# Mutating a nanobody against Pseudomonas putida FMN reductase

A glutamate on a strand of FMN reductase (NADPH) from Pseudomonas putida offers this nanobody a negative charge amid hydrophobic side chains.

Target: MLVVSIGGSPSLRSRSGVLLERSRQWLQDRGVEVVTFQVRDFPAEDLLHARFDSPHVQHFQQLVAQADGLIVSTPVYKASFSGALKTLLDLLPERALAHKIVLPIATGGSIAHMLAVDYALKPVLSALKAQETLQGIFADDSQVAYAEGTKPAQLVQALEERLHDSLETFHVALARRPRPVAPGVLNERLISARWSI

Starting nanobody: QVQLQESGGGLVQAGGSLRLSCAASGYTSDFPRMAWYRQAPGKEREFVAAIFPFDYTNYADSVKGRFTISRDNAKNTVYLQMNSLKPEDTAVYYCAAYGLVNDLSQAYWGQGTQVTVSS

Modelled complex:
Amino acid sequence: MLVVSIGGSPSLRSRSGVLLERSRQWLQDRGVEVVTFQVRDFPAEDLLHARFDSPHVQHFQQLVAQADGLIVSTPVYKASFSGALKTLLDLLPERALAHKIVLPIATGGSIAHMLAVDYALKPVLSALKAQETLQGIFADDSQVAYAEGTKPAQLVQALEERLHDSLETFHVALARRPRPVAPGVLNERLISARWSI
Amino acid sequence: QVQLQESGGGLVQAGGSLRLSCAASGYTSDFPRMAWYRQAPGKEREFVAAIFPFDYTNYADSVKGRFTISRDNAKNTVYLQMNSLKPEDTAVYYCAAYGLVNDLSQAYWGQGTQVTVSS
């Protein structure tokens, strides 16, 4: 079972990144392969100029194509998900999330921005034809403490419980999702041609 | 028909090394993803390492820095070099291949090879 996790923060240190790493560890403890893509690790010119043919972008596209599910994590910027995340999602082919389960994660300075996921990110995931986008998790900044020295990053108890419940729901949904079935659609050459826009 | 054959398992003392091999036959194209999984007695099968096109690799945290996945396309073979082995690494190791031209979601599995690490 393969999960692709996407970190939408342009910053090296972010609270959305803390939640993403906790999610990766939780899944790996259950034997799931997780591959993480951080928007900040892509060459900026590949994202800005939409370089669909770059090796970094092709690797991302191929892993998304093979994934059973995705975790998409973002800070709330200007009442929305990050612009950097949008530049990466724009490089996915039409219907890239067909047959996949998606767990959105967002962090922000105020719980009043919870709707950023519902009004901005989830419509993008729907346009990519995600089979199921889970309700997801919003954390306000006070609920996440960064690691300091040898002290690991910490989540408040209520957030820890919500995260674990969401990951359990995600894990169950991955096990139950319908497999892609049409032989002609499963042809690697045909699938590659669709992603070579 | 695609067949995967693991080899190189055995008994080794803690701190030792082994090299596992997985030979693929019955197909002429490179697999988009090849992986090693392991299963200890009474546990579920868990991810160990994977190799992708352009030699991208991925490792489980428990083996990162100790295990190295590689492949030889001329021999159609994937390797797992296991160094600094621990008793916790004792398991049956399975090779898997994914993303064949006809079925991108289908995984092909080998029969497994036993690795036993004594203290």
């Amino acid at each position: 079972m393969l999960v692709v996790s996407i970190g939408g923060s342009p910053s090296l240190r972010s609270r959305s990144g803390v939640l993403l790493e906790r999610s990766r560890q939780w899944l790996q403890d259950r034997g799931v392969e997780v591959v993480t893509f951080q928007v900040r690790d892509f060459p900026a010119e590949d994202l800005l100029h939409a370089r669909f043919d770059s090796p970094h972008v092709q690797h991302f596209q191929q892993l998304v194509a093979q994934a059973d599910g995705l975790i998409v994590s973002t800070p709330v910027y200007k009442a929305s998900f990050s612009g950097a995340l949008k530049t990466l999602l724009d490089l996915l082919p039409e219907r890239a999330l067909a047959h996949k389960i998606v767990l959105p994660i967002a962090t922000g300075g105020s719980i009043a921005h919870m709707l950023a996921v519902d009004y901005a990110l989830k419509p993008v995931l729907s346009a990519l034809k995600a089979q199921e986008t889970l309700q997801g998790i919003f954390a306000d900044d006070s609920q996440v403490a960064y690691a300091e020295g040898t002290k690991p990053a910490q989540l408040v108890q209520a957030l820890e419980e919500r995260l674990h419940d969401s990951l359990e729901t995600f894990h169950v949904a991955l096990a139950r999702r319908p497999r892609p079935v049409a032989p002609g659609v499963l042809n690697e050459r045909l699938i590659s041609a669709r992603w070579s826009i | 028909q695609v067949q995967l054959q693991e080899s190189g398992g055995g008994l080794v003392q803690a701190g030792g090394s082994l090299r596992l091999s997985c030979a693929a036959s019955g197909y002429t194209s490179d697999f988009p993803r090849m992986a090693w999984y392991r299963q200890a007695p009474g546990k579920e099968r868990e991810f160990v390492a994977a190799i992708f096109p352009f030699d991208y690799t991925n490792y489980a945290d428990s083996v990162k820095g100790r295990f190295t996945i590689s492949r030889d396309n001329a021999k159609n073979t994937v390797y797992l070099q296991m160094n600094s082995l621990k008793p916790e690494d004792t398991a049956v190791y399975y090779c898997a291949a994914y993303g064949l031209v006809n079925d991108l979601s289908q995984a092909y599995w080998g029969q497994g090879t036993q690795v036993t690490v004594s203290s």

Structures and binding outcomes here are a model's computed estimates, not measurements. Numbering is sequential along each chain, and residues are the nanobody's unless assigned to the target.

That glutamate, target E33, forms a salt bridge with R33 in CDR1, hydrogen-bonds to N58 in CDR2 and rests against framework F47. Each step mutates the incumbent, the best design so far.

## Step 1: A50K/N58V/L100K

Binding is evaluated for A50K/N58V/L100K, which is predicted to hurt it badly. No reliable pose emerges. Valine cannot make N58's hydrogen bonds to target E33 and the target V34 backbone, though the lysines in CDR2 and CDR3 may also matter.

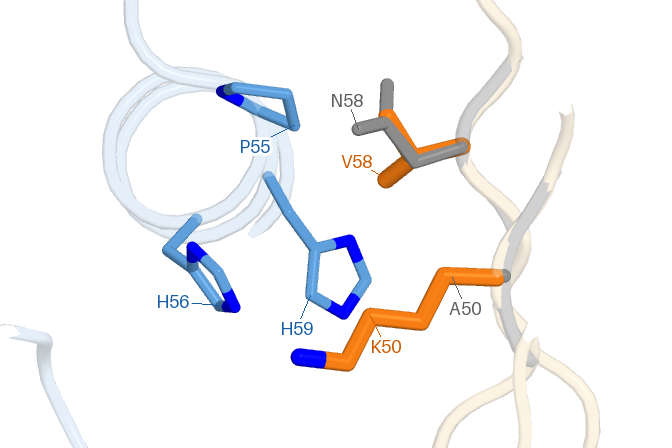
N58V and A50K near target P55, H56 and H59, with the old binder overlaid on the new pose, old side chains gray, new ones orange and target residues blue. Here and below, any dashes link polar atoms that lie close in one sampled model; some don't hold up in repeat predictions, and the text doesn't count them.

## Step 2: Y56F/V101I/Q106V

Y56F/V101I/Q106V is flagged for a large predicted affinity loss. Y56 in CDR2 lies against target H59, while the two CDR3 positions have no steady partner. The variant's placement is uncertain, which those contacts do not explain.

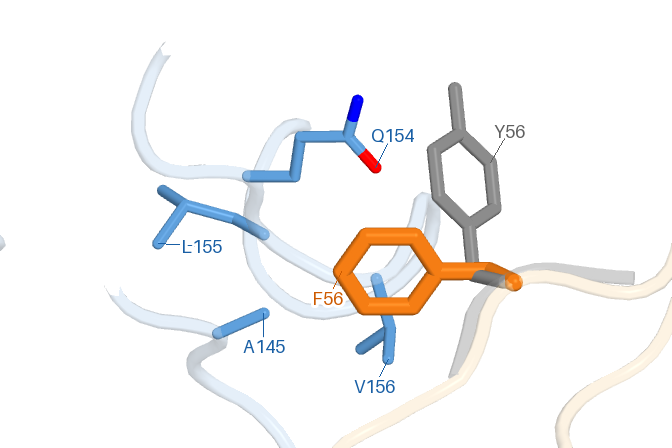
Y56F in overlay, with target A145, Q154, L155 and V156.

## Step 3: A50R/G99Y

Predicted binding for A50R/G99Y seems weaker than the incumbent's. A50 only grazes target E33, and G99 in CDR3 has no stable contact. Docking becomes unreliable, perhaps because one or both larger residues lack room.

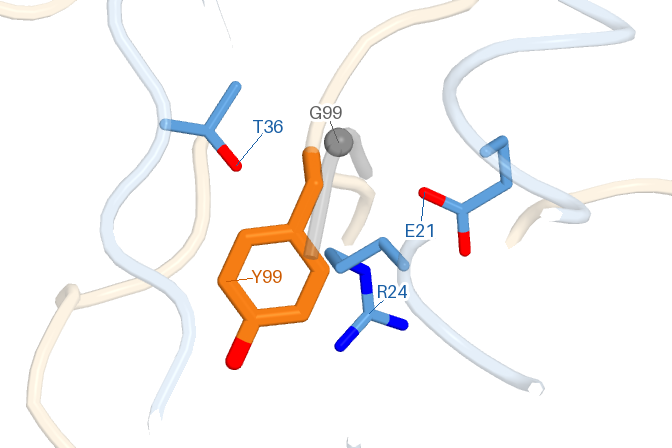
G99Y in overlay, with target E21, R24 and T36.

## Step 4: R33H

Against the incumbent, R33H has a far looser modelled hold, with no dependable pose. Besides its salt bridge, arginine touches target L2 and hydrogen-bonds to target Q66. Histidine, shorter and mostly neutral, probably lacks both the reach and the charge.

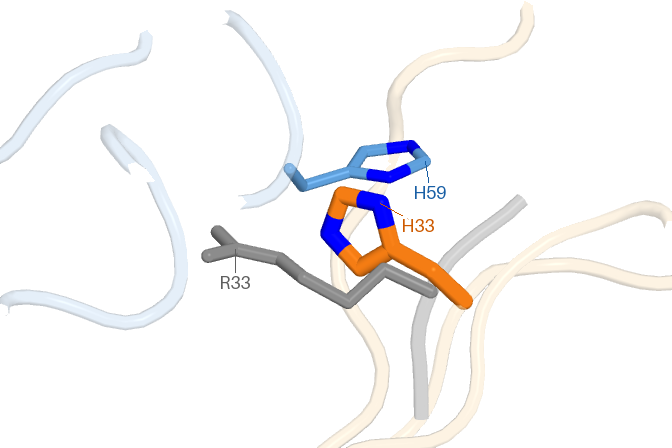
R33H in overlay, with target H59.

## Step 5: N58T

On evaluation, N58T hurts predicted binding and leaves the pose in doubt. Threonine is polar, but its shorter, branched side chain probably cannot span target E33 and the target V34 backbone as asparagine's amide does.

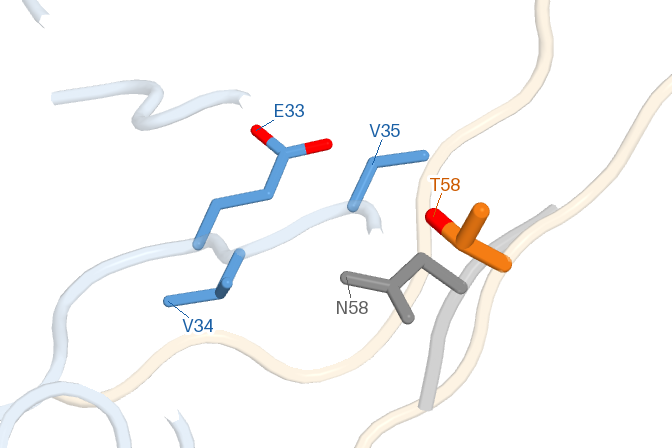
N58T with target E33, V34 and V35.

## Step 6: A50N

The prediction flags A50N for a possible affinity loss. Alanine's light touch on target E33 gives way to an unsettled pose, suggesting that even a modestly larger polar group fits poorly here.

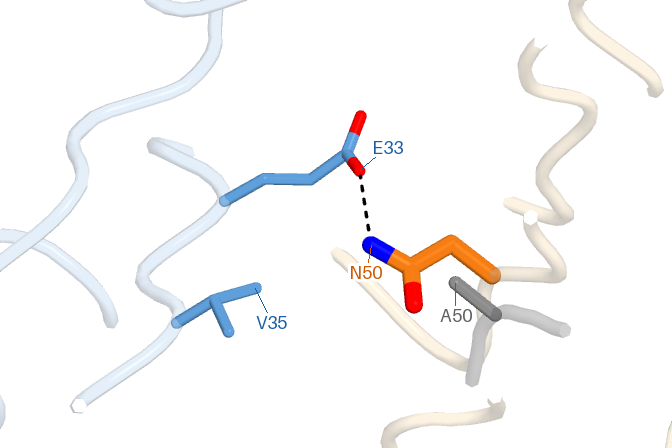
A50N with target E33 and V35.

## Step 7: Y56F/S105P

Computed binding for Y56F/S105P seems stronger, and it replaces the starting design as incumbent. The pose shifts: without its hydroxyl, ring 56 meets target P55 and H56 as well as H59. In CDR3, proline contacts target Q66, whereas serine met target P180. F54 also gains target P55 and Q58, and L100 gains target A65. Neither mutation can take sole credit.

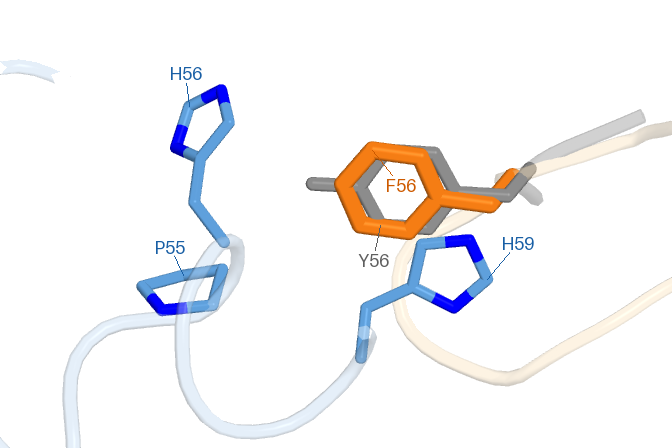
Y56F with target P55, H56 and H59.

## Step 8: R33L/V101L

Beside the incumbent, R33L/V101L has a much looser predicted grip and no trustworthy placement. V101 has no steady contact to lose, whereas leucine at 33 cannot pair with target E33. As with R33H, the missing salt bridge is a likely cause.

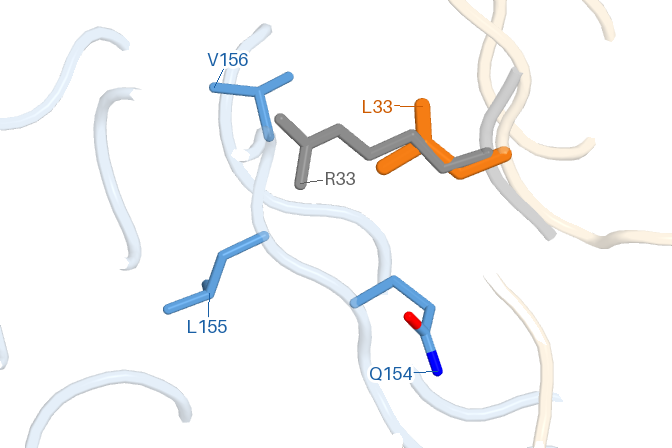
R33L in overlay, with target Q154, L155 and V156.

## Step 9: D103G/A107G

D103G/A107G neither helps nor hurts predicted binding, so the incumbent stays. In CDR3, D103 brushes target A65 and H99, while A107 and both glycines lack stable contacts. The pose moves and N58 loses its hydrogen bond to target E33, so that bond alone may not explain asparagine's value.

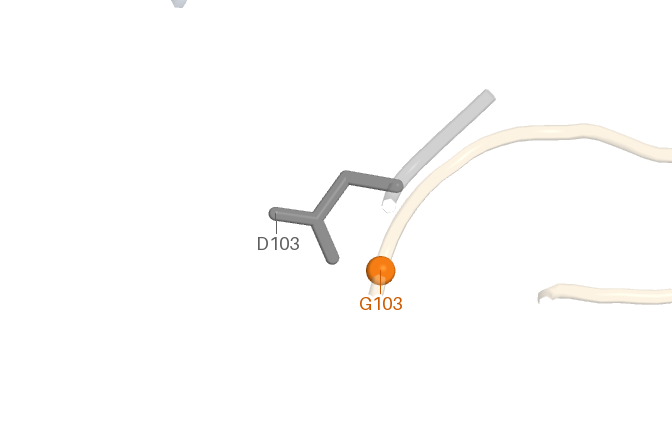
D103G in overlay, with no target residue close enough to draw.

## Step 10: D30N/L104R/Q106I

D30N/L104R/Q106I is flagged for a large predicted affinity gain and becomes the incumbent. R104 keeps leucine's packing against target H99 and P180 and adds a hydrogen bond to the target P178 backbone, despite the like charge of target R177 nearby. I106 settles against target P180, a suitably nonpolar partner, whereas glutamine only skimmed target A182. Position 30 in CDR1 has no steady contact either way.

As the pose shifts, P53 gains target Q62, while F54 and F56 leave target P55. The CDR3 contacts plausibly explain the gain, but no mutation is tested alone.

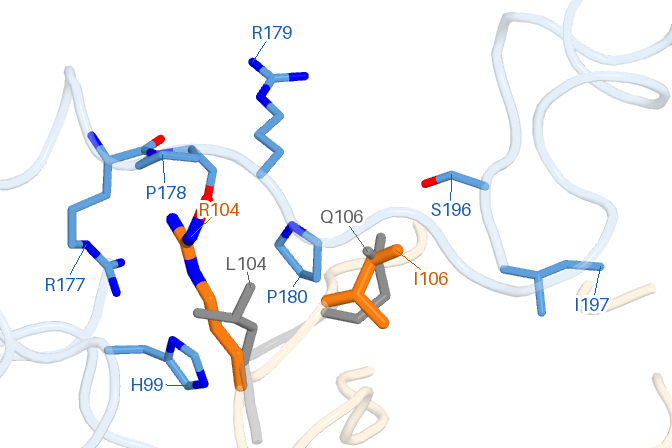
L104R and Q106I with target H99, R177 through P180, S196 and I197.

## Step 11: P53Q/R104E

Modelled binding for P53Q/R104E seems weaker than the incumbent's. Q53 in CDR2 hydrogen-bonds to target Q62 and the target R194 backbone, and E104 trades arginine's contacts for a bond to the target A182 backbone. In the shifted pose, R33 loses its packing against target L2 and Q66. The new hydrogen bonds apparently do not repay the lost contacts.

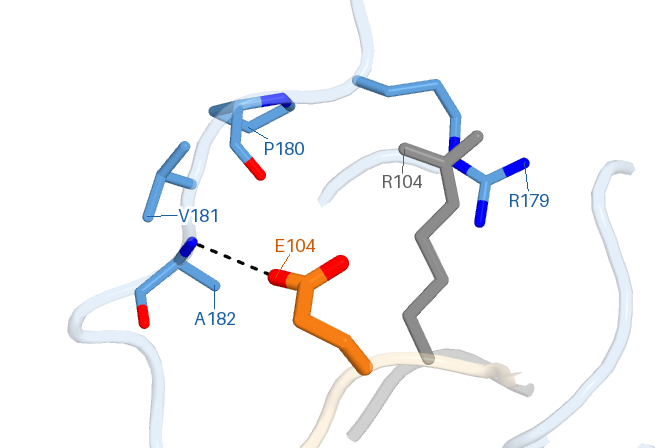
R104E in overlay, with target R179, P180, V181 and A182.

## Step 12: D103G

The predicted hold of D103G is neither firmer nor looser, and it is not kept. Like aspartate, glycine only grazes target A65 and K100. V101 and N102 reach target W195 while P105 leaves target Q66, with no evident net benefit.

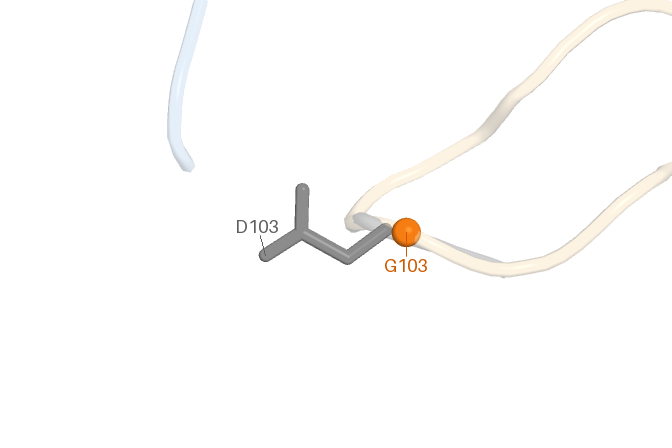
D103G, with no target residue close enough to draw.

## Step 13: G99R

Binding is evaluated for G99R, which is predicted to help, and the mutation carries forward. Neither residue steadily touches the target, and P105 loses its packing against target Q66, so the contacts do not explain the gain.

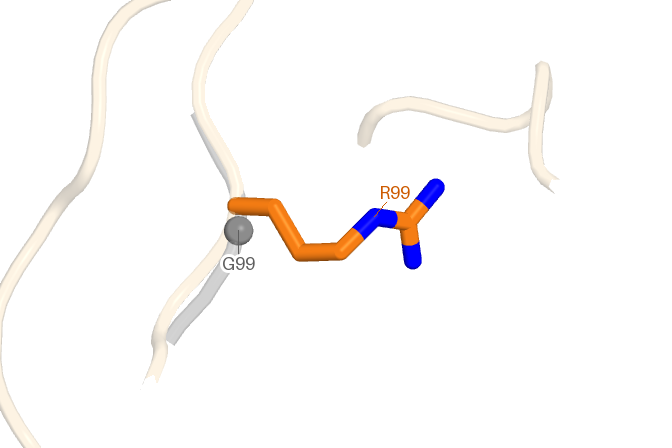
G99R, with no target residue within drawing range.

## Step 14: A50N/F56T/P105E

A50N/F56T/P105E draws a flag for a steep loss in computed affinity, with no credible pose. A50N is already unfavorable alone, threonine removes the ring against target H59, and glutamate may be repelled by target D68, which P105 brushes. Any of these could contribute.

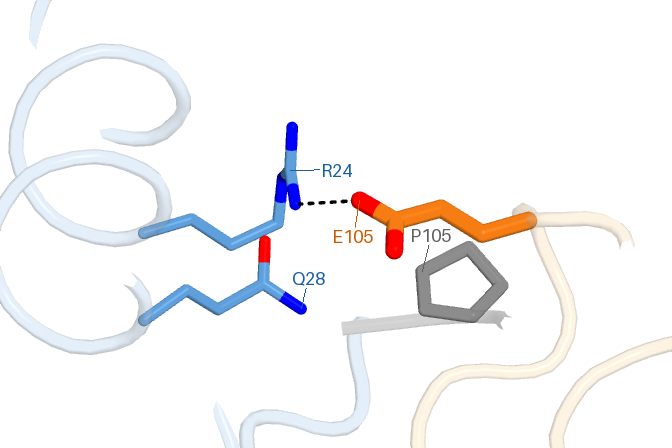
P105E in overlay, with target R24 and Q28.

## Step 15: N58F

Predicted binding for N58F seems far weaker than the incumbent's, and docking is uncertain. Phenylalanine adds bulk and cannot hydrogen-bond to target E33 or V34. Together with threonine and valine, it suggests that this strand suits the amide's particular shape and polarity.

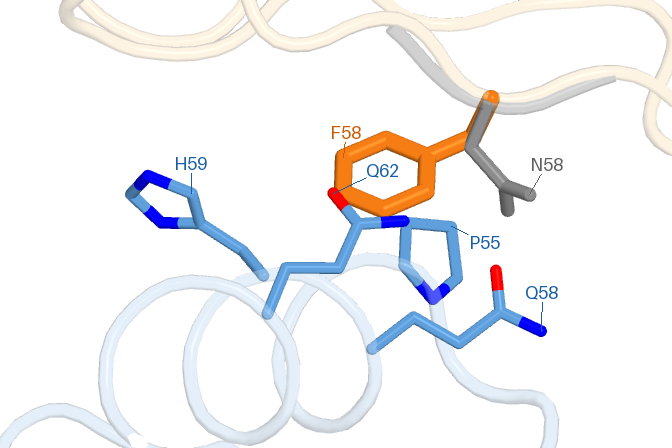
N58F in overlay, with target P55, Q58, H59 and Q62.

## Step 16: L100M/V101I

L100M/V101I has a modelled hold about as firm as the incumbent's and is set aside. Methionine covers target A65 and Q66 as leucine does, and position 101 still lacks a partner. A shift in pose restores P105 against target Q66 but takes R104 off target P180.

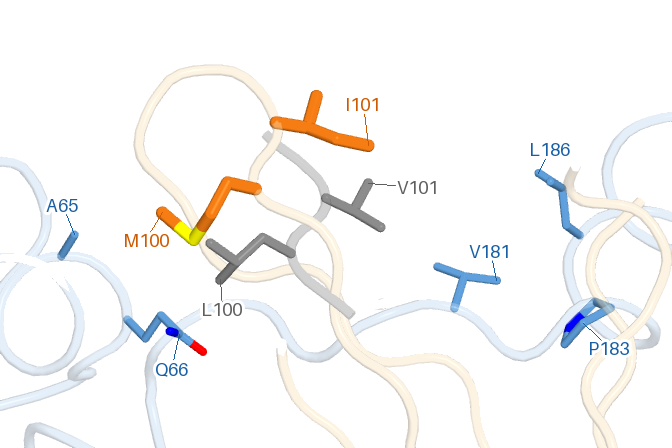
L100M and V101I with target A65, Q66, V181, P183 and L186.

## Step 17: D103L

On evaluation, D103L helps predicted binding and is kept. Leucine brushes target A65, H99 and K100, as aspartate does, plus target R95 and A98. Such faint contacts explain little. Since glycine also removes the charge without benefit, added nonpolar surface may be what matters.

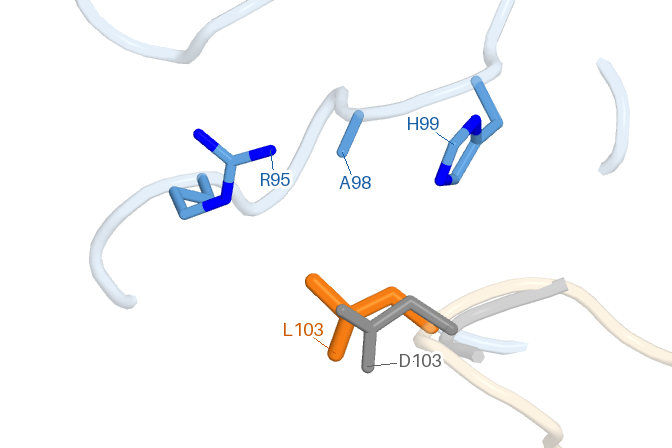
D103L with target R95, A98 and H99.

## The final design: D30N/Y56F/G99R/D103L/L104R/S105P/Q106I

The best design combines steps 7, 10, 13 and 17. It is predicted to bind far better than the start, with a confidently modelled interface.

Final nanobody: QVQLQESGGGLVQAGGSLRLSCAASGYTSNFPRMAWYRQAPGKEREFVAAIFPFDFTNYADSVKGRFTISRDNAKNTVYLQMNSLKPEDTAVYYCAAYRLVNLRPIAYWGQGTQVTVSS

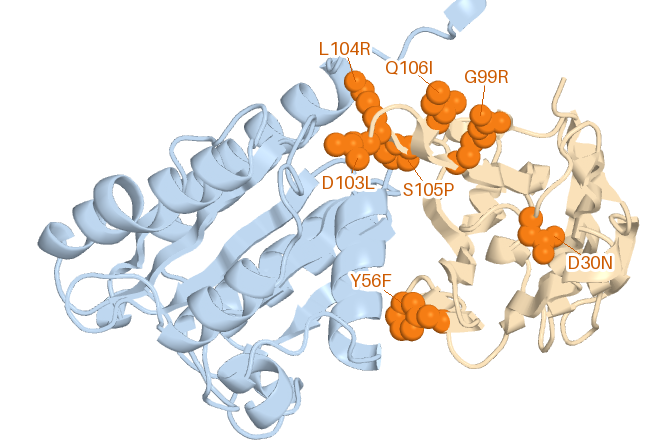
The final complex, with the target pale blue, the nanobody pale orange and mutated side chains as orange spheres.

## What this target wants

The predictions favor arginine at 33 and asparagine at 58, both engaging target E33. Aromatic rings surround them: F47 against target E33, F52 against target L2 and L63, and F56 against target V35 and H59. Framework D61 adds a salt bridge to target R24, though it, F47 and F52 are never varied.

In CDR3, the favored design places leucine at 100 against target A65 and Q66, where methionine also seems tolerated. Arginine at 104 reaches the backbone of target R177 and P178, while nonpolar P105 and I106 meet target Q66 and P180, respectively. R99 and L103 each improve predicted binding with little or no direct contact.

The predictions argue against replacing R33 or N58 and against enlarging A50. They also disfavor glutamate at 104 or 105, though less certainly, since each appears only alongside other mutations.